The target is a DUF3024 domain-containing protein from Alphaproteobacteria.

Target sequence: MYDLRMLYDETVARIEAFDDANGGGVGSYKNKGSCHLYLLETEAPIARLKPTGNGDEVRLGYWSHRRKWEDIDDMGGVVMPLDDALEFIANEAIFWTWT

Starting binder sequence: PSERLLMFISLLRYFARKYEALNELEKEFLSMSEKEQEEKMPEFIQRMMAELRRQRRKEAAAAAAQ

Here is the predicted structure of the unmutated complex.
């Protein structure tokens, strides 16, 4: 059982590994219990990943036209394993709107 | 198509690969025209989320029994 600090550190490391495998250019940082992804070149927001505390499960968020982080769904957001979330973010245009 | 529609289609495809219970919902939604999809998307989001809640309850119950 990992404590929450190790979970966030592991999450950041996995994000960085995924980014390196896909050509780089994405930064990440921890903020208020979430990992925030942004484009290094422009500092544009890409996605917010909030670990749920249940294994490597994360809740996805995107930067909205209302200039705030929003969940994908009205009912508290969609959750998925971290690797699935990273692949989903890489392939879905809404996460890249501001880049 | 709206960004929310594209997002929902992507999510529906993802979860339908994961949970067979969503296969028929996915087929029904993807058979619609884009206009029908935009009009019915709120209903289909609720149907998908209801099934996802059922799946999470099943997974939690199975974990508790371990």
């Amino acid at each position: 059982m990992y404590d929450l600090r190790m979970l966030y550190d592991e999450t950041v490391a996995r994000i960085e590994a995924f980014d390196d495998a896909n050509g780089g250019g994405v930064g990440s940082y921890k903020n208020k219990g979430s990992c925030h992804l942004y484009l290094l070149e422009t500092e544009a927001p890409i996605a917010r990943l909030k670990p749920t505390g249940n294994g490597d499960e994360v809740r996805l968020g995107y930067w909205s036209h209302r200039r705030k982080w929003e969940d994908i769904d009205d009912m508290g957001g969609v959750v998925m394993p971290l690797d699935d979330a990273l692949e989903f973010i890489a392939n879905e245009a809404i996460f890249w709107t501001w880049t | 198509p709206s960004e929310r529609l594209l997002m929902f289609i992507s999510l529906l495809r993802y979860f339908a690969r994961k949970y067979e219970a969503l296969n028929e919902l996915e087929k029904e939604f993807l058979s619609m025209s884009e206009k029908e999809q935009e009009e019915k998307m709120p209903e289909f989001i609720q149907r998908m989320m209801a099934e996802l809640r059922r799946q999470r309850r099943k997974e939690a119950a199975a974990a508790a029994a371990q």

All structures and outcomes here are computed predictions; none is measured in an experiment.

## Design 1: M49Q

In the binder's third helix, M49 rests against target D73. M49Q is likely a large improvement and becomes the template, the best design so far, on which further substitutions are made. The glutamine contacts target V78 and hydrogen-bonds to the backbone of target V79, while binder R4 gains a salt bridge with target E70. The amide probably anchors the helix in a way methionine cannot.

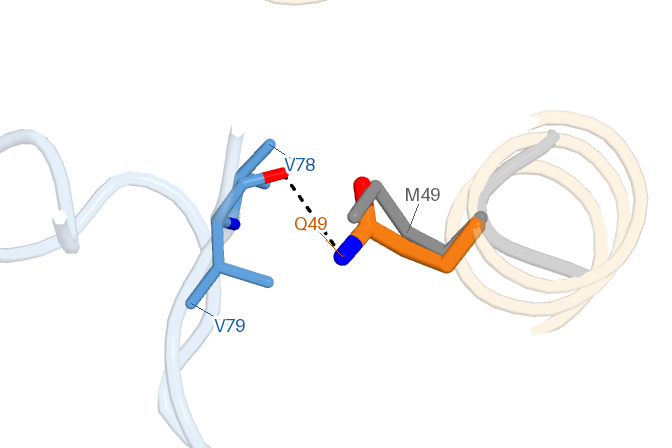
M49Q near target V78 and V79, with the old binder laid onto the new pose; the old side chain is gray, the new one orange and target residues blue. Dashes in these pictures mark polar contacts in a single prediction; only those that persist from model to model count as bonds in the text.

## Design 2: Q49F

Q49F replaces that backbone-bonding amide with an aromatic ring. Binding is expected to decrease sharply relative to the template. Phenylalanine lies against target D73, the pose shifts, and binder R4 loses its bridge to target E70. A nonpolar ring apparently cannot make up for the hydrogen bond.

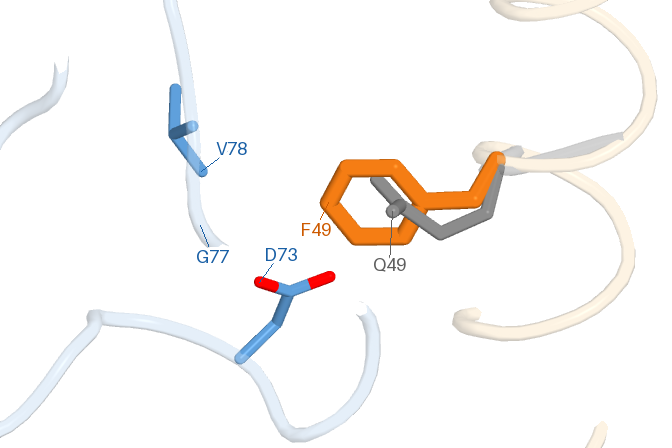
Q49F near target D73, G77 and V78, with the old binder overlaid on the new pose.

## Design 3: K18R

K18, in the binder's first helix, forms a salt bridge with target D84. The K18R variant probably binds much worse. Arginine only grazes D84, and the binder shifts, losing contacts at its E3 and R4. Since the charge is unchanged, the larger guanidinium group may simply fit poorly.

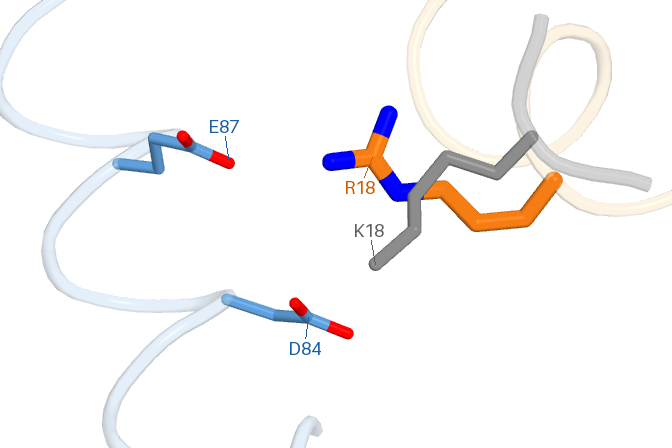
K18R beside target D84 and E87.

## Design 4: E3R

Binder E3 touches target Y62, H65 and I94, hydrogen-bonding to both the backbone and side chain of H65. When E3R is introduced into the template, predicted binding declines. Of these contacts, only I94 remains. Glutamate accepts hydrogen bonds whereas arginine donates them, which may explain the loss of H65.

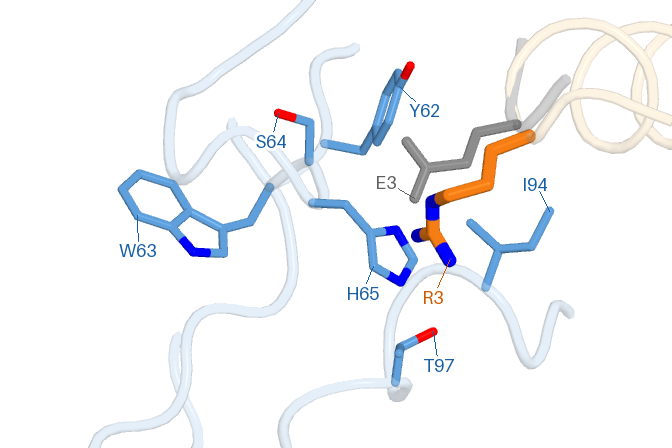
E3R among target Y62, S64, H65 and I94.

## Design 5: R4L

Binder R4 lies against target Y62 and I72, forms salt bridges with target E70 and D74, and hydrogen-bonds to the backbone of target D71. Following R4L, the target is predicted to be bound far more weakly. Leucine just brushes target I72 and I94, the pose moves, and binder E3 loses its bonds to target H65. This acidic stretch seems to need a long, positive side chain.

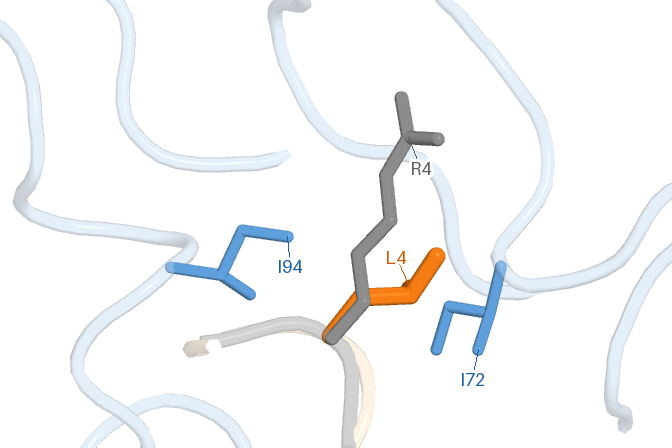
R4L near target I72 and I94, with the old binder overlaid on the new pose.

## Design 6: Q49L

Binder Q49 contacts target V78 and the V79 backbone. Q49L is likely a major setback. Leucine settles against target M75 and G77 instead. Methionine, phenylalanine and leucine all trail glutamine, which points to the hydrogen bond that none of their side chains can make.

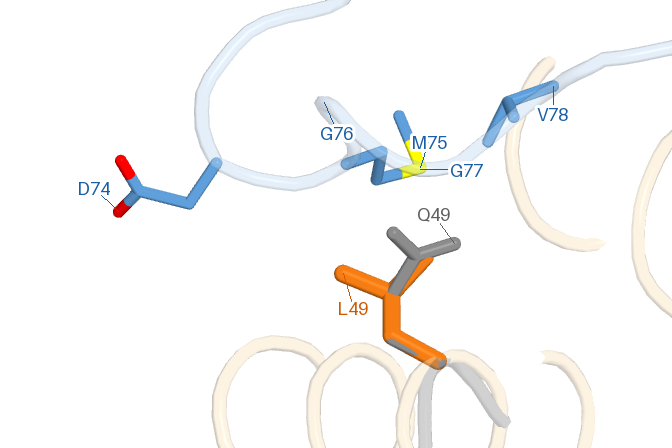
Q49L beside target D74 through V78, with the old binder overlaid on the new pose.

## Design 7: R56Y

Binder R56, in the third helix, pairs with the charge of target E57 and leans on target P81. With R56Y, binding is expected to stay level, and the template keeps arginine. Tyrosine preserves the P81 contact without the salt bridge, suggesting that this charge pair adds little.

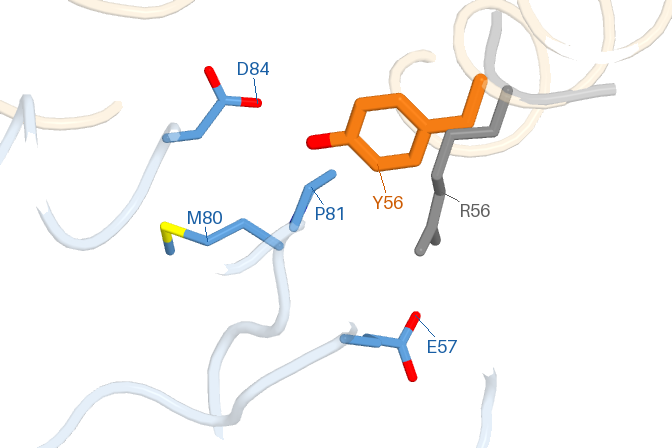
R56Y with target E57, M80, P81 and D84.

## Design 8: L11R

Binder L11 nestles among target I72, V78, M80 and F88. The L11R variant probably binds far worse. The binder adopts a different pose, in which arginine meets target Y38, bonds to the backbone of target L40 and E41, and pairs with target E43. Burying a charge in the original hydrophobic patch is presumably too costly.

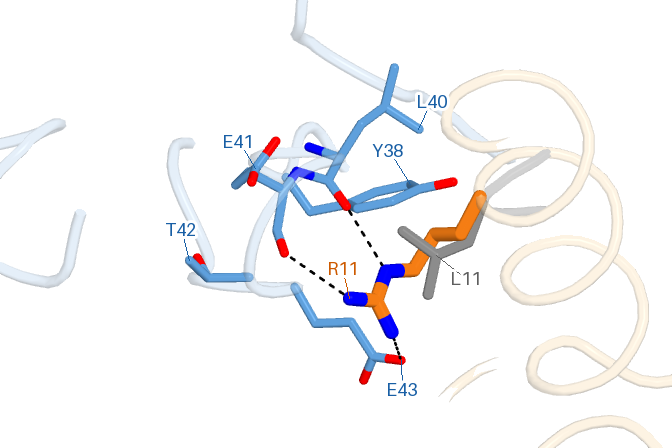
L11R near target Y38, L40, E41 and E43, with the old binder overlaid on the new pose.

## Design 9: M7E

Binder M7 sits among target Y62, I72, F88, I94 and F95. When M7E is introduced, modelled binding falls steeply. The complex is too uncertain for new contacts to be assigned. A carboxylate would likely give up its water here with little in return.

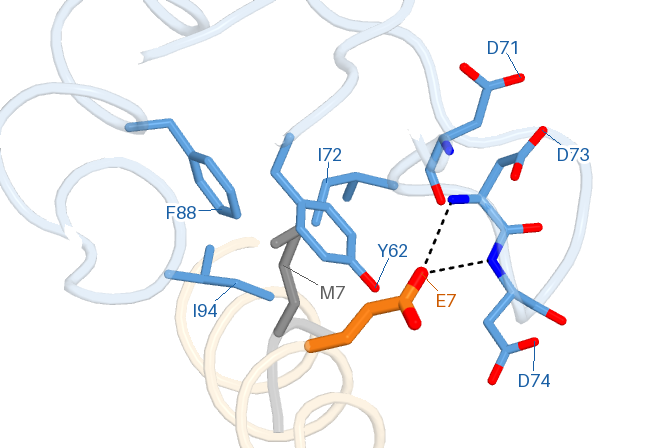
M7E with target Y62, I72, F88 and I94.

## Design 10: S10R

Binder S10 touches target F88 and hydrogen-bonds to target E92. Following S10R, the target is predicted to be bound better, and this variant, which retains Q49, becomes the template. Arginine lies along both residues and forms a salt bridge with E92. That pairing plausibly drives the gain, even though binder R4 loses contact with target Y62 and E70.

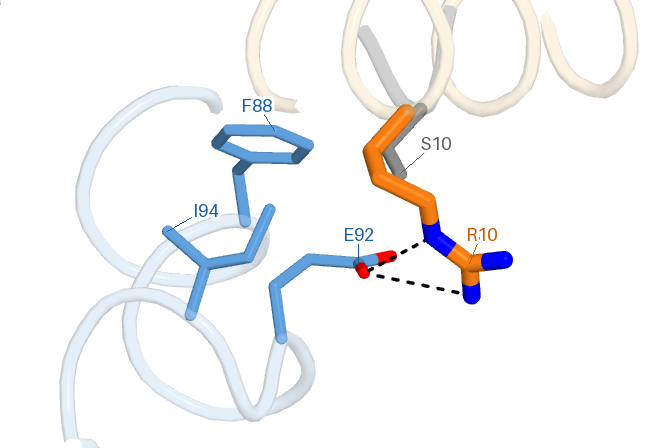
S10R beside target F88, E92 and I94.

## Design 11: Y14F

Binder Y14 rests on target D84, E87 and F88, hydrogen-bonding to both acids. Y14F is likely a wash and is not carried forward. The ring keeps its packing, and binder K18 gains a salt bridge with target E87. Either the hydroxyl matters little or new contacts offset its loss.

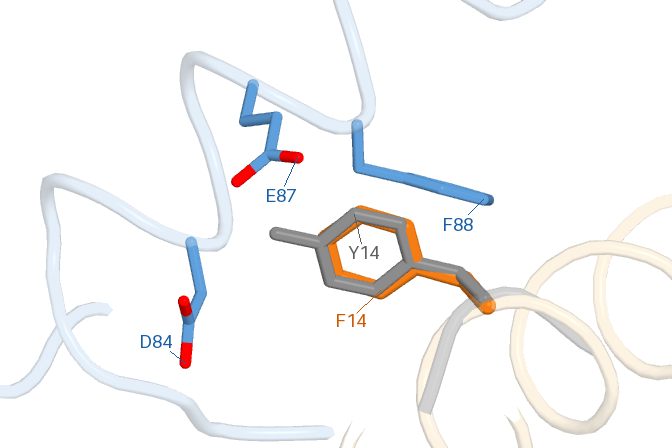
Y14F with target D84, E87 and F88.

## Design 12: E3W

Binder E3 now touches target Y62, S64 and H65, still hydrogen-bonding to H65. With E3W, binding is expected to decrease. Tryptophan spreads over target Y62, I94, T97 and W98 but leaves H65. As with arginine, the missing hydrogen bonds are the likely cost.

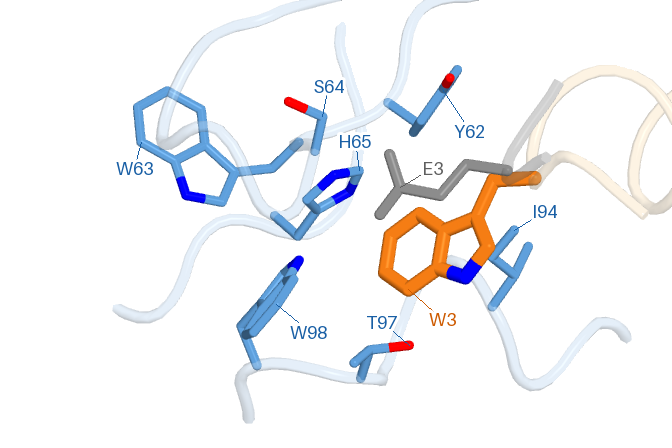
E3W among target Y62, H65, I94, T97 and W98.

## Design 13: L6M

Binder L6 makes only glancing contact with target I94. The L6M variant probably binds about equally, so leucine stays. Methionine finds no consistent partner on the target, as might be expected at the edge of an interface.

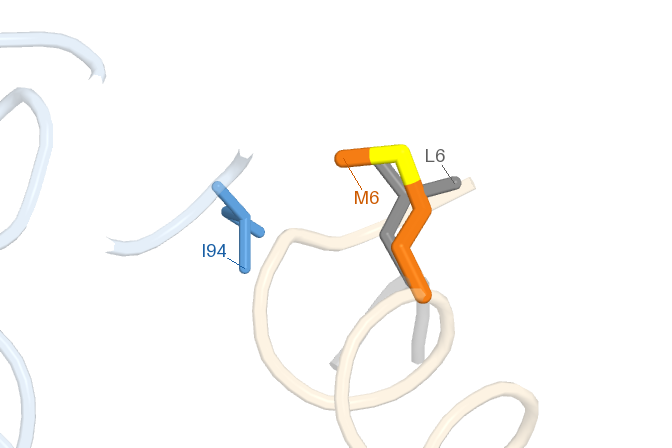
L6M near target I94.

## Design 14: M7A

M7A shortens the binder side chain that reaches target Y62, I72, F88, I94 and F95. When it is introduced, predicted binding declines greatly. Alanine touches only I72, and binder E3 loses its bond to the backbone of target H65. A methyl group seems too small to fill this hydrophobic site.

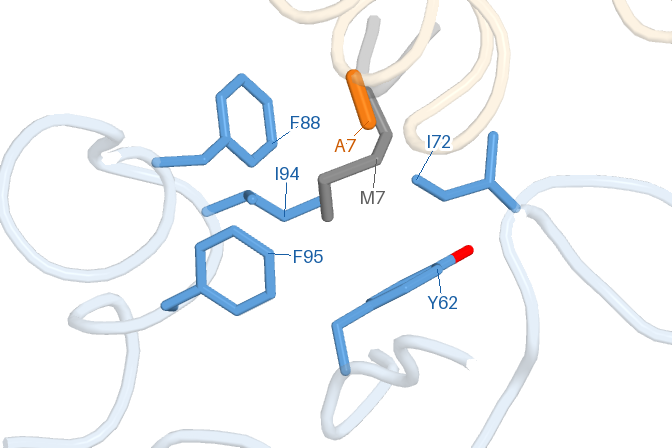
M7A with target Y62, I72, F88, I94 and F95.

## Design 15: M48Y

Binder M48, in the third helix, contacts target V78. Following M48Y, the target is expected to be bound much worse. Tyrosine still touches V78, and other contacts are both gained and lost. They do not explain so large a drop.

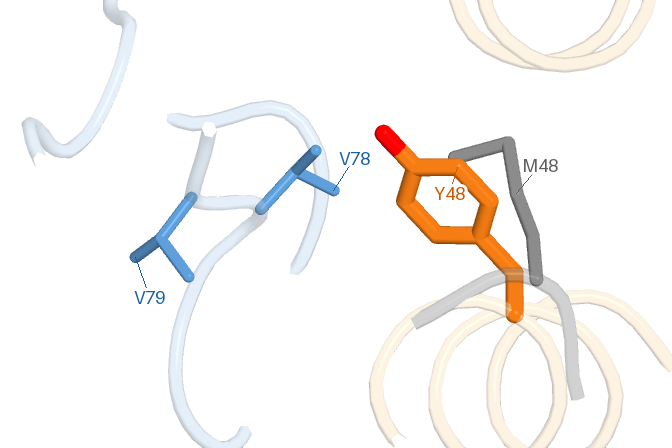
M48Y beside target V78 and V79.

## Design 16: M7I

Binder M7 still occupies the site lined by target Y62, I72, F88, I94 and F95. M7I is likely an improvement and joins the template. Isoleucine keeps all these neighbors except F95, while binder R4 regains target Y62 and binder Q49 regains target V78. It is uncharged, bulkier than alanine and less flexible than methionine, so it may fill the site while giving up less freedom of motion.

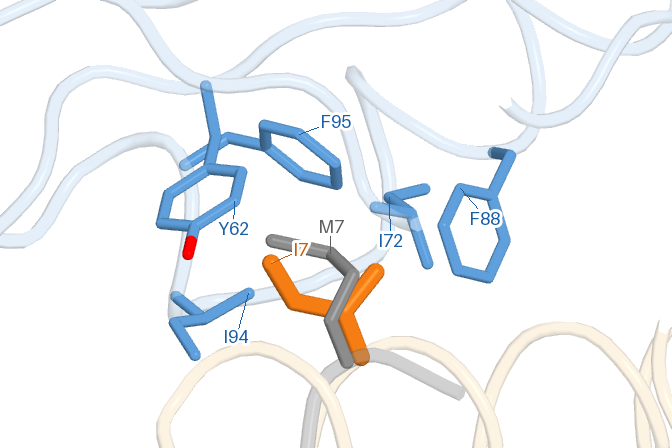
M7I with target Y62, I72, F88, I94 and F95.

## What the target wants

The best design overall is M7I/S10R/M49Q, predicted to bind far better than the starting binder, with a confidently modelled interface.

Final sequence: PSERLLIFIRLLRYFARKYEALNELEKEFLSMSEKEQEEKMPEFIQRMQAELRRQRRKEAAAAAAQ

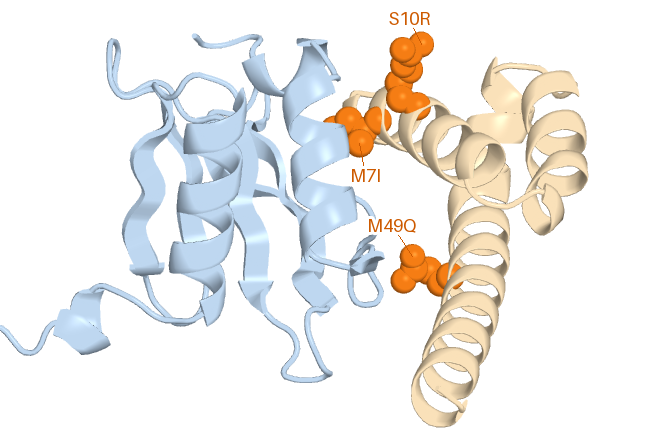
The final complex, with the target pale blue, the binder pale orange and the side chains that differ from the start as orange spheres.

The predictions favor a first helix with a hydrophobic center: binder I7 and L11 together cover target Y62, I72, V78, M80, F88 and I94. Around it, they favor positive side chains facing the target's acids, with binder R4 at E70 and D74, binder R10 at E92, and binder K18 at D84. They also favor hydrogen bonds from binder E3 to target H65 and from binder Q49, on the third helix, to the backbone of target V79. The binder tolerates phenylalanine at 14, methionine at 6 and tyrosine at 56.

The predictions argue against a negative charge or a very small side chain at binder position 7, a positive charge at 11, and nonpolar replacements at 4 or 49. They also disfavor arginine or tryptophan at 3, tyrosine at 48, and even the seemingly conservative arginine at 18.